# Tuning a minibinder against a polyketide cyclase family protein

The target is a polyketide cyclase / dehydrase and lipid transport protein from Actinomycetota, possibly a single domain of it.

Target sequence: MRYRPITAGLAAAAACTVAAAYCAWVRPWVMTWGATEDEVAAKLPGDELLPGADGIATRAITIDAPPAAVYPWLAQMGPSPRGGAYTYDWIENLLGLDMHSTDRVLEEYQHPAVGDTIGHGAEASRIEIAEPDHAFVTRTADGDWVWSFTLVPVGQSTRLISRNRFRLPGLGKKLAMIPMEPGSLIMERKMLQGIKERAEALAHAE

Starting minibinder: SFRRLLERLLDGFEEIFHDQFRDEVGDEFIDALFRLLRRKYRPEVRRAGDDPRRQRRVLSSFFRVMRGLIFKFFALQHARSQ

Predicted complex (target, then binder):
């Protein structure tokens, strides 16, 4: 008796089970890391810019500083000569993004205006909302990616909520996005911690 | 050079693993893990030399291993956060 088809069927079933376990168990946590259920469910500034998103990642941390100490780091984000993204610069620069994370508030970037462009070429984004101490929202030129930061005061601290809303036309883009989601968590956790450290240092320096 | 690229990748991922996973597995475990990874990949880099096809195979293997480890450690973090 040959068991080749049965063995191949068992291997395929095992692979499908592992993939289903990831999508059902790990992926929801990856896409909502640090956020409360209320924050994930909340309507946030910028959500209206892409109401029919194919995917939404909502991540958050608590920063022990007021929103006024947090917002400057958002206002200046972006490739050189802006202040970087406070994540792994070596990764972003291998991808050609020209990111140089600074530990200084760059006064020349503290008044972003709606309509300003961050970055160059295909990765350029437009500032859609710039509300000091409250919200900073960008959107790609094709409109398929909206990235929002919302600052919510909690006592003397701030909840910083990072939400990415994106559209992925076609099955190929949808499938390609799934393996990139864990990498995005690594990059965003570093970024959120980088903003937290800078904001807390700024608040303590008076 | 390809050797310098792989060493930069190893150093960079070691930084990531310490930053992201020390609470679950500990810095000593991560140090030991990356000592083993260097023992695995340094000979492969030397054998690849200047051959672009072999270099691409080494990189593909390295990123596949990194992806697998990250996935396992995320699952561990998620399980412990429950």
């Amino acid at each position: 008796m040959r068991y080749r088809p049965i063995t191949a069927g068992l291997a395929a079933a095992a692979a499908c089970t592992v993939a289903a376990a990831y999508c059902a168990w790990v992926r929801p946590w990856v896409m909502t890391w640090g956020a409360t259920e209320d924050e994930v469910a909340a309507k946030l500034p910028g959500d209206e810019l892409l109401p029919g998103a194919d995917g939404i990642a909502t991540r958050a941390i608590t920063i022990d500083a007021p929103p006024a100490a947090v917002y400057p780091w958002l206002a200046q984000m972006g490739p050189s000569p802006r202040g970087g993204a406070y994540t792994y610069d070596w990764i972003e620069n291998l991808l050609g993004l020209d990111m140089h994370s600074t530990d200084r508030v760059l006064e020349e970037y503290q008044h972003p205006a709606v309509g300003d462009t961050i970055g160059h070429g295909a990765e350029a984004s437009r500032i859609e909302i710039a509300e000091p101490d409250h919200a900073f929202v960008t959107r790609t030129a094709d409109g398929d990616w909206v990235w929002s930061f919302t600052l919510v005061p909690v006592g003397q601290s701030t909840r910083l909520i990072s939400r990415n809303r994106f559209r992925l036309p076609g099955l190929g883009k949808k499938l390609a996005m799934i393996p990139m989601e864990p990498g995005s968590l690594i990059m965003e956790r570093k970024m959120l911690q980088g903003i937290k450290e800078r904001a807390e240092a700024l608040a303590h320096a008076e | 050079s390809f050797r310098r690229l792989l060493e930069r990748l190893l150093d960079g991922f070691e930084e990531i693993f310490h930053d992201q996973f020390r609470d679950e597995v500990g810095d000593e475990f991560i140090d030991a893990l990356f000592r083993l990874l260097r023992r695995k990949y340094r000979p492969e880099v030397r054998r690849a030399g200047d051959d672009p096809r072999r270099q691409r195979r080494v990189l593909s293997s390295f990123f596949r291993v990194m992806r697998g480890l990250i996935f396992k450690f995320f699952a561990l973090q998620h399980a412990r956060s429950q």

Every structure and binding effect described here is predicted by computation, not measured.

## 1. E15Q and A75G

With E15Q and A75G, the mutant is a far poorer predicted binder than its parent, the starting design. Binder Glu15, in helix 1, rests against target Tyr88, and Ala75, in helix 3, meets target Trp25. The mutant cannot be placed reliably on the target. Glycine removes a methyl group and tends to loosen helices, which may contribute.

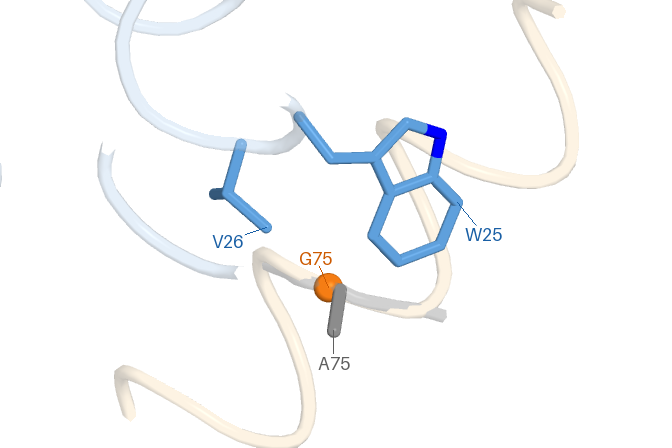
A75G near target Trp25 and Val26, overlaid on the parent's pose, with the old side chain gray, the new one orange and target residues blue. Here and below, any dashes link polar atoms that lie close in one sampled model; the text goes by what most predictions agree on, which may be fewer bonds.

## 2. F21M and Q82I

Predicted binding is greatly reduced by F21M and Q82I. Binder Phe21, in helix 1, only grazes target Arg189, and the terminal Gln82 has no lasting partner. Such marginal contacts do not explain why the mutant's placement becomes uncertain.

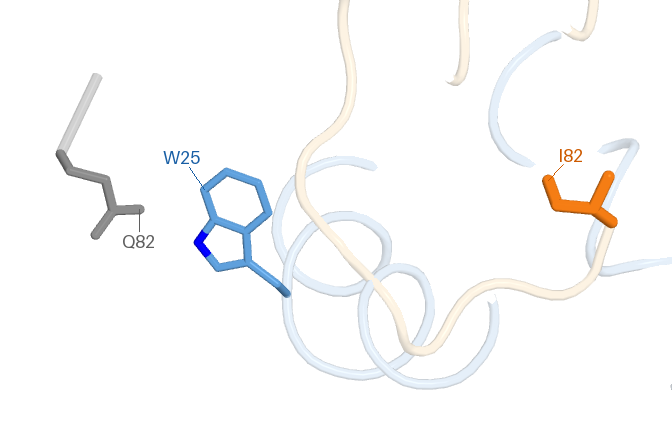
Q82I near target Trp25, overlaid on the parent's pose.

## 3. F21I and F71L

Pairing F21I with F71L makes the modelled interaction much weaker, with no dependable binding position. Binder Phe71, in helix 3, lies against target Tyr22 in the parent. Both changes remove aromatic rings, but the recurrence of position 21 suggests that Phe21 matters, perhaps by supporting the binder's own fold.

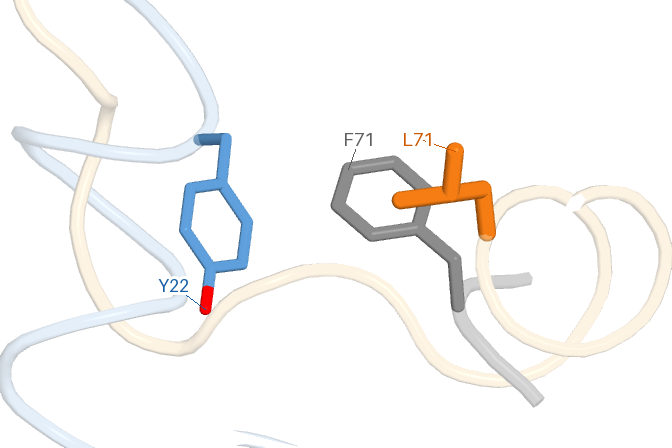
F71L beside target Tyr22, overlaid on the parent's pose.

## 4. I16K and F74M

The mutant carrying I16K and F74M comes out far behind in the prediction. Binder Ile16 nestles among target Tyr88, Trp90 and Ile186, while Phe74 covers target Trp29, Pro182, Leu185 and Ile186. No reliable pose remains. Lysine brings charge to one hydrophobic patch and methionine brings flexibility to the other, and either could be costly.

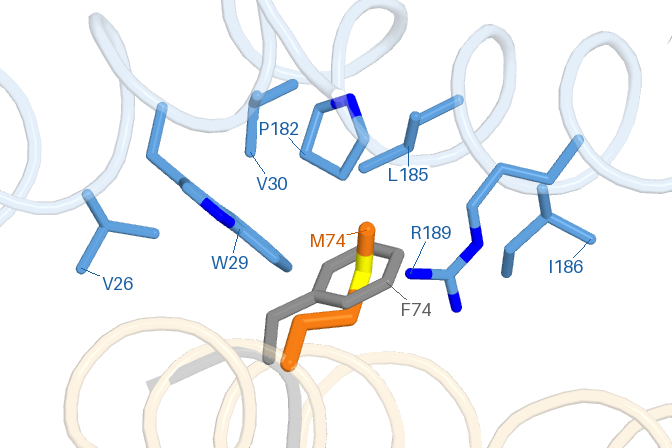
F74M near target Trp29, Pro182, Leu185 and Ile186, overlaid on the parent's pose.

## 5. G12E and I16K

For G12E with I16K, the predicted effect is strongly negative, and the binder's position is again unresolved. Binder Gly12 only brushes target Trp90 in the parent. Both changes put charges near that ring, a plausible mismatch for a surface that previously met the nonpolar Ile16.

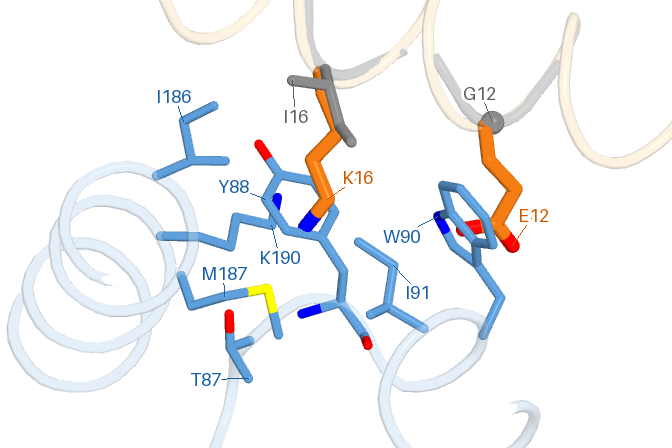
G12E and I16K near target Tyr88, Trp90 and Ile186, overlaid on the parent's pose.

## 6. F74S and Q77D

F74S and Q77D give a much poorer predicted binder. In helix 3, Asp77 keeps the glutamine's contact with target Trp29 and turns its hydrogen bond to target Arg189 into a salt bridge. Ser74, however, scarcely reaches the patch that phenylalanine covered. Binder Ile16 also leaves target Ile186, and His78 gains target Val26 but loses a hydrogen bond to Trp25. The salt bridge apparently cannot make up for these losses.

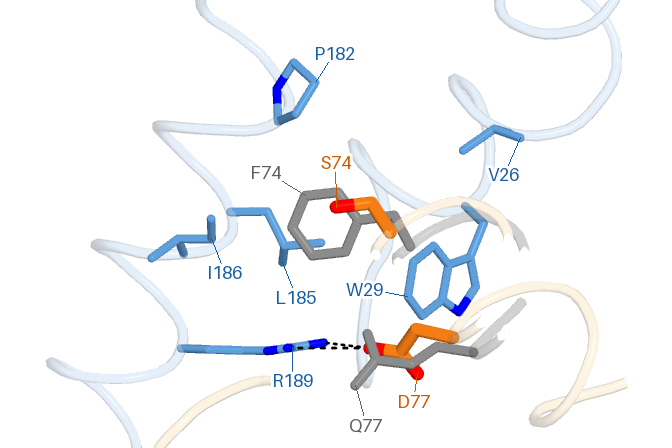
F74S and Q77D with target Trp29, Pro182, Leu185, Ile186 and Arg189.

## 7. E15W and H78L

The modelled interaction gets far weaker with E15W and H78L, and no clear pose emerges. The parent's His78, in helix 3, touches target Trp25 and Trp29 and hydrogen-bonds to Trp25, including its backbone. A leucine side chain cannot form such bonds. Tryptophan at binder position 15 may also be too bulky beside target Tyr88.

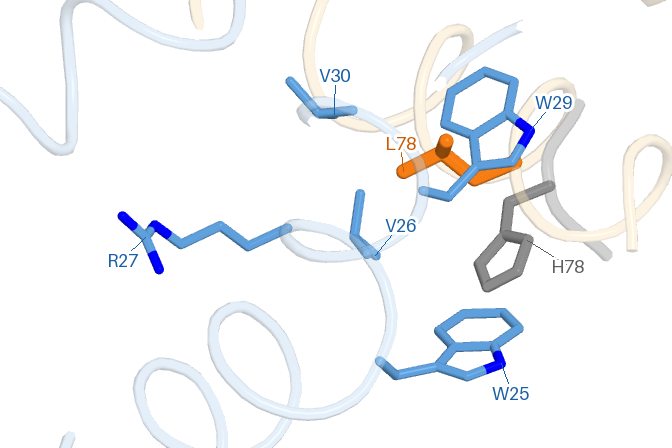
H78L near target Trp25 and Trp29, overlaid on the parent's pose.

## 8. Q20K and I70W

Q20K and I70W leave the mutant far behind in the prediction, its placement uncertain. Binder Gln20, in helix 1, hydrogen-bonds to target Tyr88, Arg189 and the backbone of Ile186. Lysine cannot accept hydrogen bonds and would bring positive charge toward Arg189. Replacing Ile70 of helix 3 with tryptophan could also crowd its partner, target Ile186.

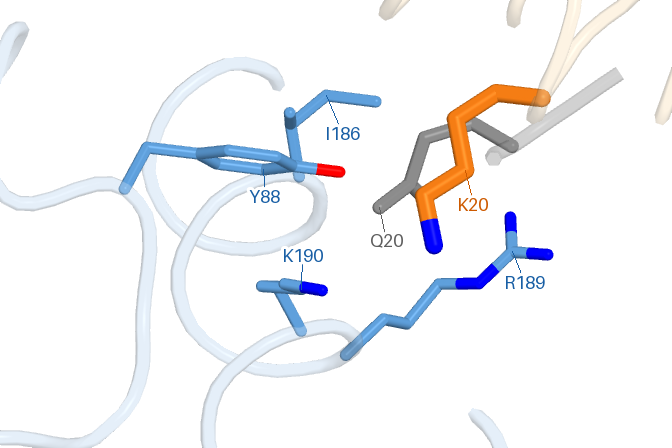
Q20K with target Tyr88, Ile186, Arg189 and Lys190.

## 9. D19Y and H78I

Predicted binding is sharply reduced with D19Y and H78I, and the mutant finds no trustworthy pose. Binder Asp19, in helix 1, hydrogen-bonds to target Tyr88 and forms a salt bridge with target Lys190, which neutral tyrosine cannot keep. Isoleucine also lacks the polar ring that His78 offers target Trp25. Both losses may count.

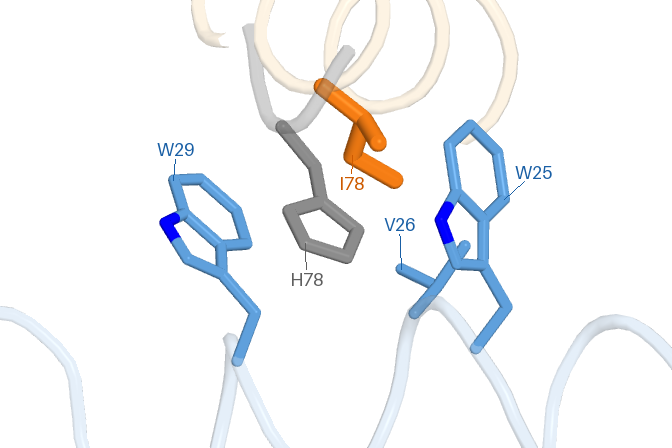
H78I near target Trp25 and Trp29, overlaid on the parent's pose.

## 10. R64A and F74L

With R64A and F74L, the mutant is a better predicted binder and becomes the parent. Binder Leu74 still meets target Trp29, Pro182 and Leu185, so this patch seems not to need an aromatic ring. Target Ile186 loses contact with binder positions 74 and 16 but gains Phe21. Position 64, in helix 3, has no lasting target contact before or after, so any effect there is probably indirect. The contacts do not reveal which change helps.

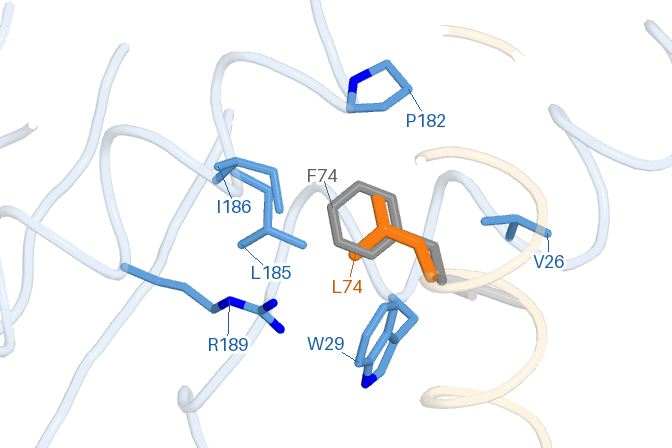
F74L with target Trp29, Pro182, Leu185 and Ile186.

## 11. E15K and L74F

E15K and L74F leave predicted binding essentially unchanged, and neither is kept. Binder Glu15 now only skims target Trp90, and lysine makes no lasting contact. Phe74 and Ile16 regain target Ile186, while binder Gln20 settles against target Arg189 and Phe71 reaches target Val18. These extra contacts bring no net gain. Since phenylalanine does about as well here, leucine cannot simply be credited with the previous improvement.

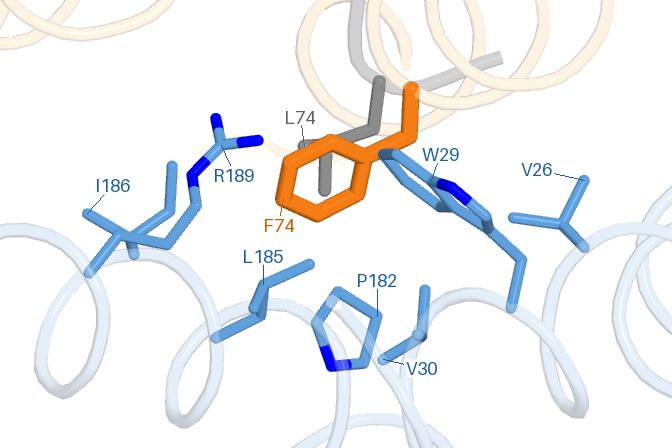
L74F with target Trp29, Pro182, Leu185 and Ile186.

## 12. E15L and F71A

The predicted effect of E15L and F71A is about neutral, so the parent stays. Binder Leu15 finds no steady partner. Ala71 gives up the phenylalanine's contacts with target Tyr22 and Val26 and touches Pro182 instead. Binder Ile70 also reaches Pro182, and Ala75 picks up Val26. Helix 3 seems able to compensate for a smaller residue at position 71.

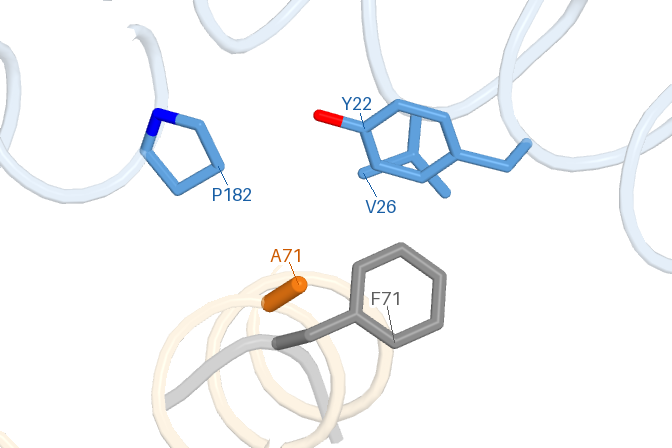
F71A with target Tyr22, Val26 and Pro182.

## 13. E15Y and I16W

Introducing E15Y and I16W makes the modelled interaction much weaker. Binder Tyr15 leans on target Tyr88. Trp16 keeps the isoleucine's contact with Tyr88 and adds target Ile91 and Ile186, but loses Trp90. The large rings may fit awkwardly, or the Trp90 contact may be worth more than its replacements.

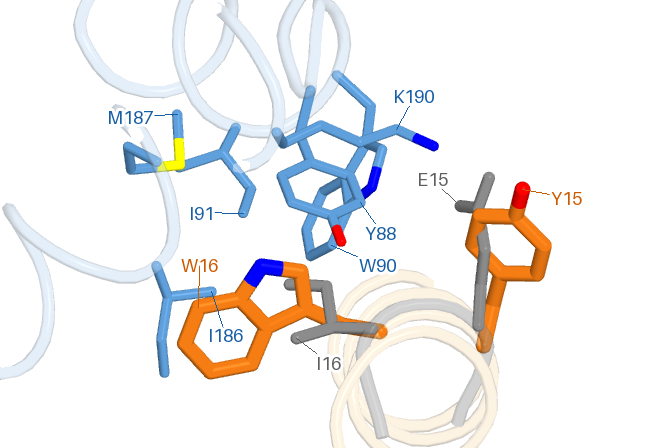
E15Y and I16W with target Tyr88, Trp90, Ile91 and Ile186.

## 14. F21I and L74M

F21I and L74M produce a far poorer predicted binder with no settled pose. In this parent, binder Phe21 touches target Ile186, and Leu74 meets target Trp29, Pro182 and Leu185. Both replacements are hydrophobic, so shape may be the problem. Each also appeared in an earlier weakened mutant, leaving their separate effects unknown.

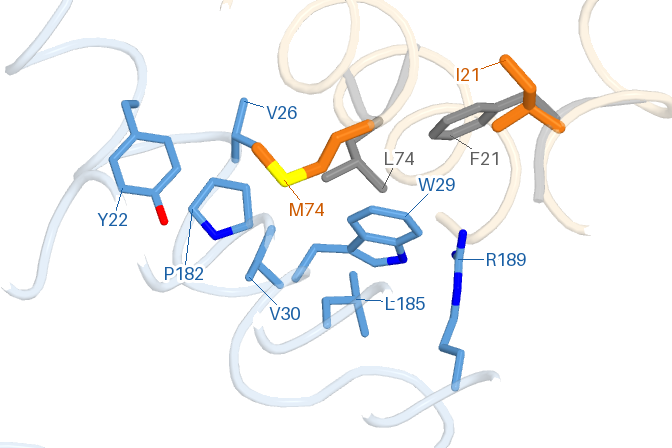
F21I and L74M near target Trp29, Pro182, Leu185 and Arg189, overlaid on the parent's pose.

## 15. F13V and F21Q

Combining F13V and F21Q has a large negative predicted effect, and the binder cannot be positioned with confidence. Binder Phe13, in helix 1, lies against target Trp90, which the shorter valine may not reach. Glutamine makes position 21 polar beside target Ile186. Losing both rings could also disturb the packing between the binder's helices.

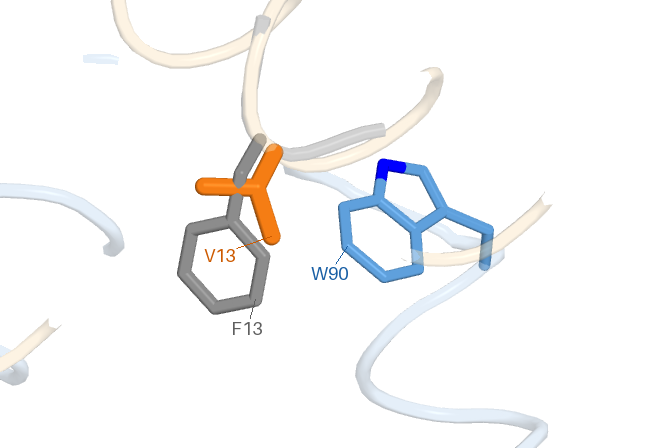
F13V beside target Trp90, overlaid on the parent's pose.

## 16. Q20N and F71V

The mutant with Q20N and F71V comes out ahead in the prediction and replaces the parent. Binder Asn20 preserves the hydrogen bonds to target Tyr88 and Arg189, and the contact with Ile186, using a shorter amide. Val71 keeps target Tyr22 and trades Val26 for Pro182. Binder Arg67 now rests on target Pro179, while Phe21 leaves Ile186. Smaller side chains may let the helices sit more snugly, though neither change is tested alone.

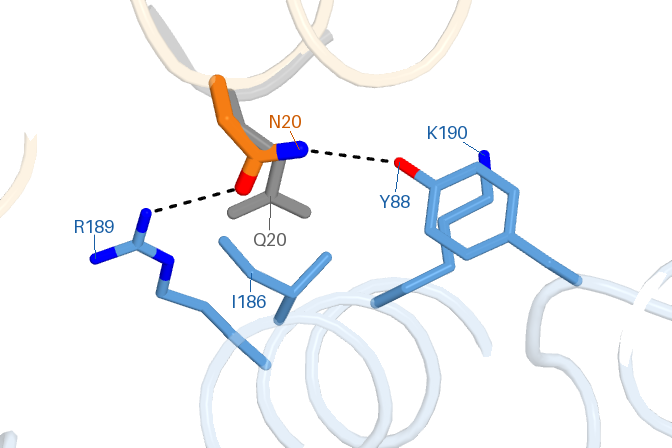
Q20N with target Tyr88, Ile186, Arg189 and Lys190.

## The resulting design

The best design carries Q20N, R64A, F71V and F74L. It is a far better predicted binder than the start, with a confidently modelled interface.

Final sequence: SFRRLLERLLDGFEEIFHDNFRDEVGDEFIDALFRLLRRKYRPEVRRAGDDPRRQRRVLSSFFAVMRGLIVKFLALQHARSQ

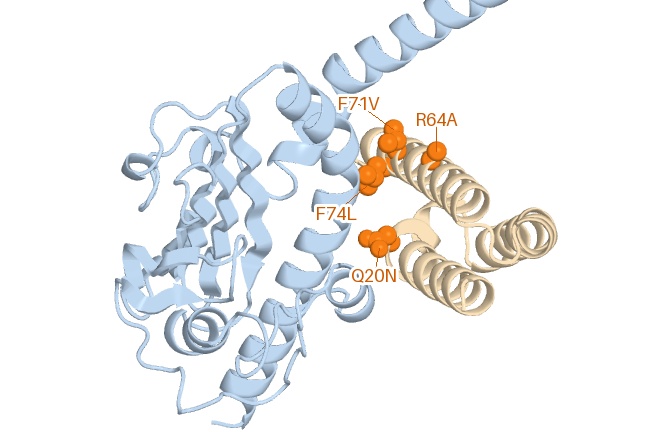
The final complex, with the target pale blue, the binder pale orange and side chains that differ from the start as orange spheres.

## What this target wants

The predictions favor hydrophobic contacts combined with well-placed polar groups on helices 1 and 3. Because the changes came in pairs, preferences at single positions remain inferences.

On helix 1, they favor nonpolar Phe13 and Ile16 against target Trp90, with Ile16 also meeting Tyr88. Acidic Asp19 pairs with target Lys190, and a neutral amide at position 20 hydrogen-bonds to target Tyr88 and Arg189. Phe21 is worth keeping despite its marginal contact, since every mutant replacing it is a much poorer predicted binder.

On helix 3, they favor Ile70 against target Ile186, a compact residue such as Val71 against target Tyr22 and Pro182, and leucine or phenylalanine at position 74 over target Trp29, Pro182 and Leu185. Binder Arg67 adds a contact with target Pro179, and Gln77 hydrogen-bonds to target Arg189. Binder His78 meets target Trp25 and Trp29, with Ala79 also against Trp25.

The predictions discourage lysine at binder positions 16 and 20, bulky aromatics at 15, 16 and 70, serine or methionine at 74, and aliphatic replacements for His78. Throughout, they favor a good fit over simply adding contacts.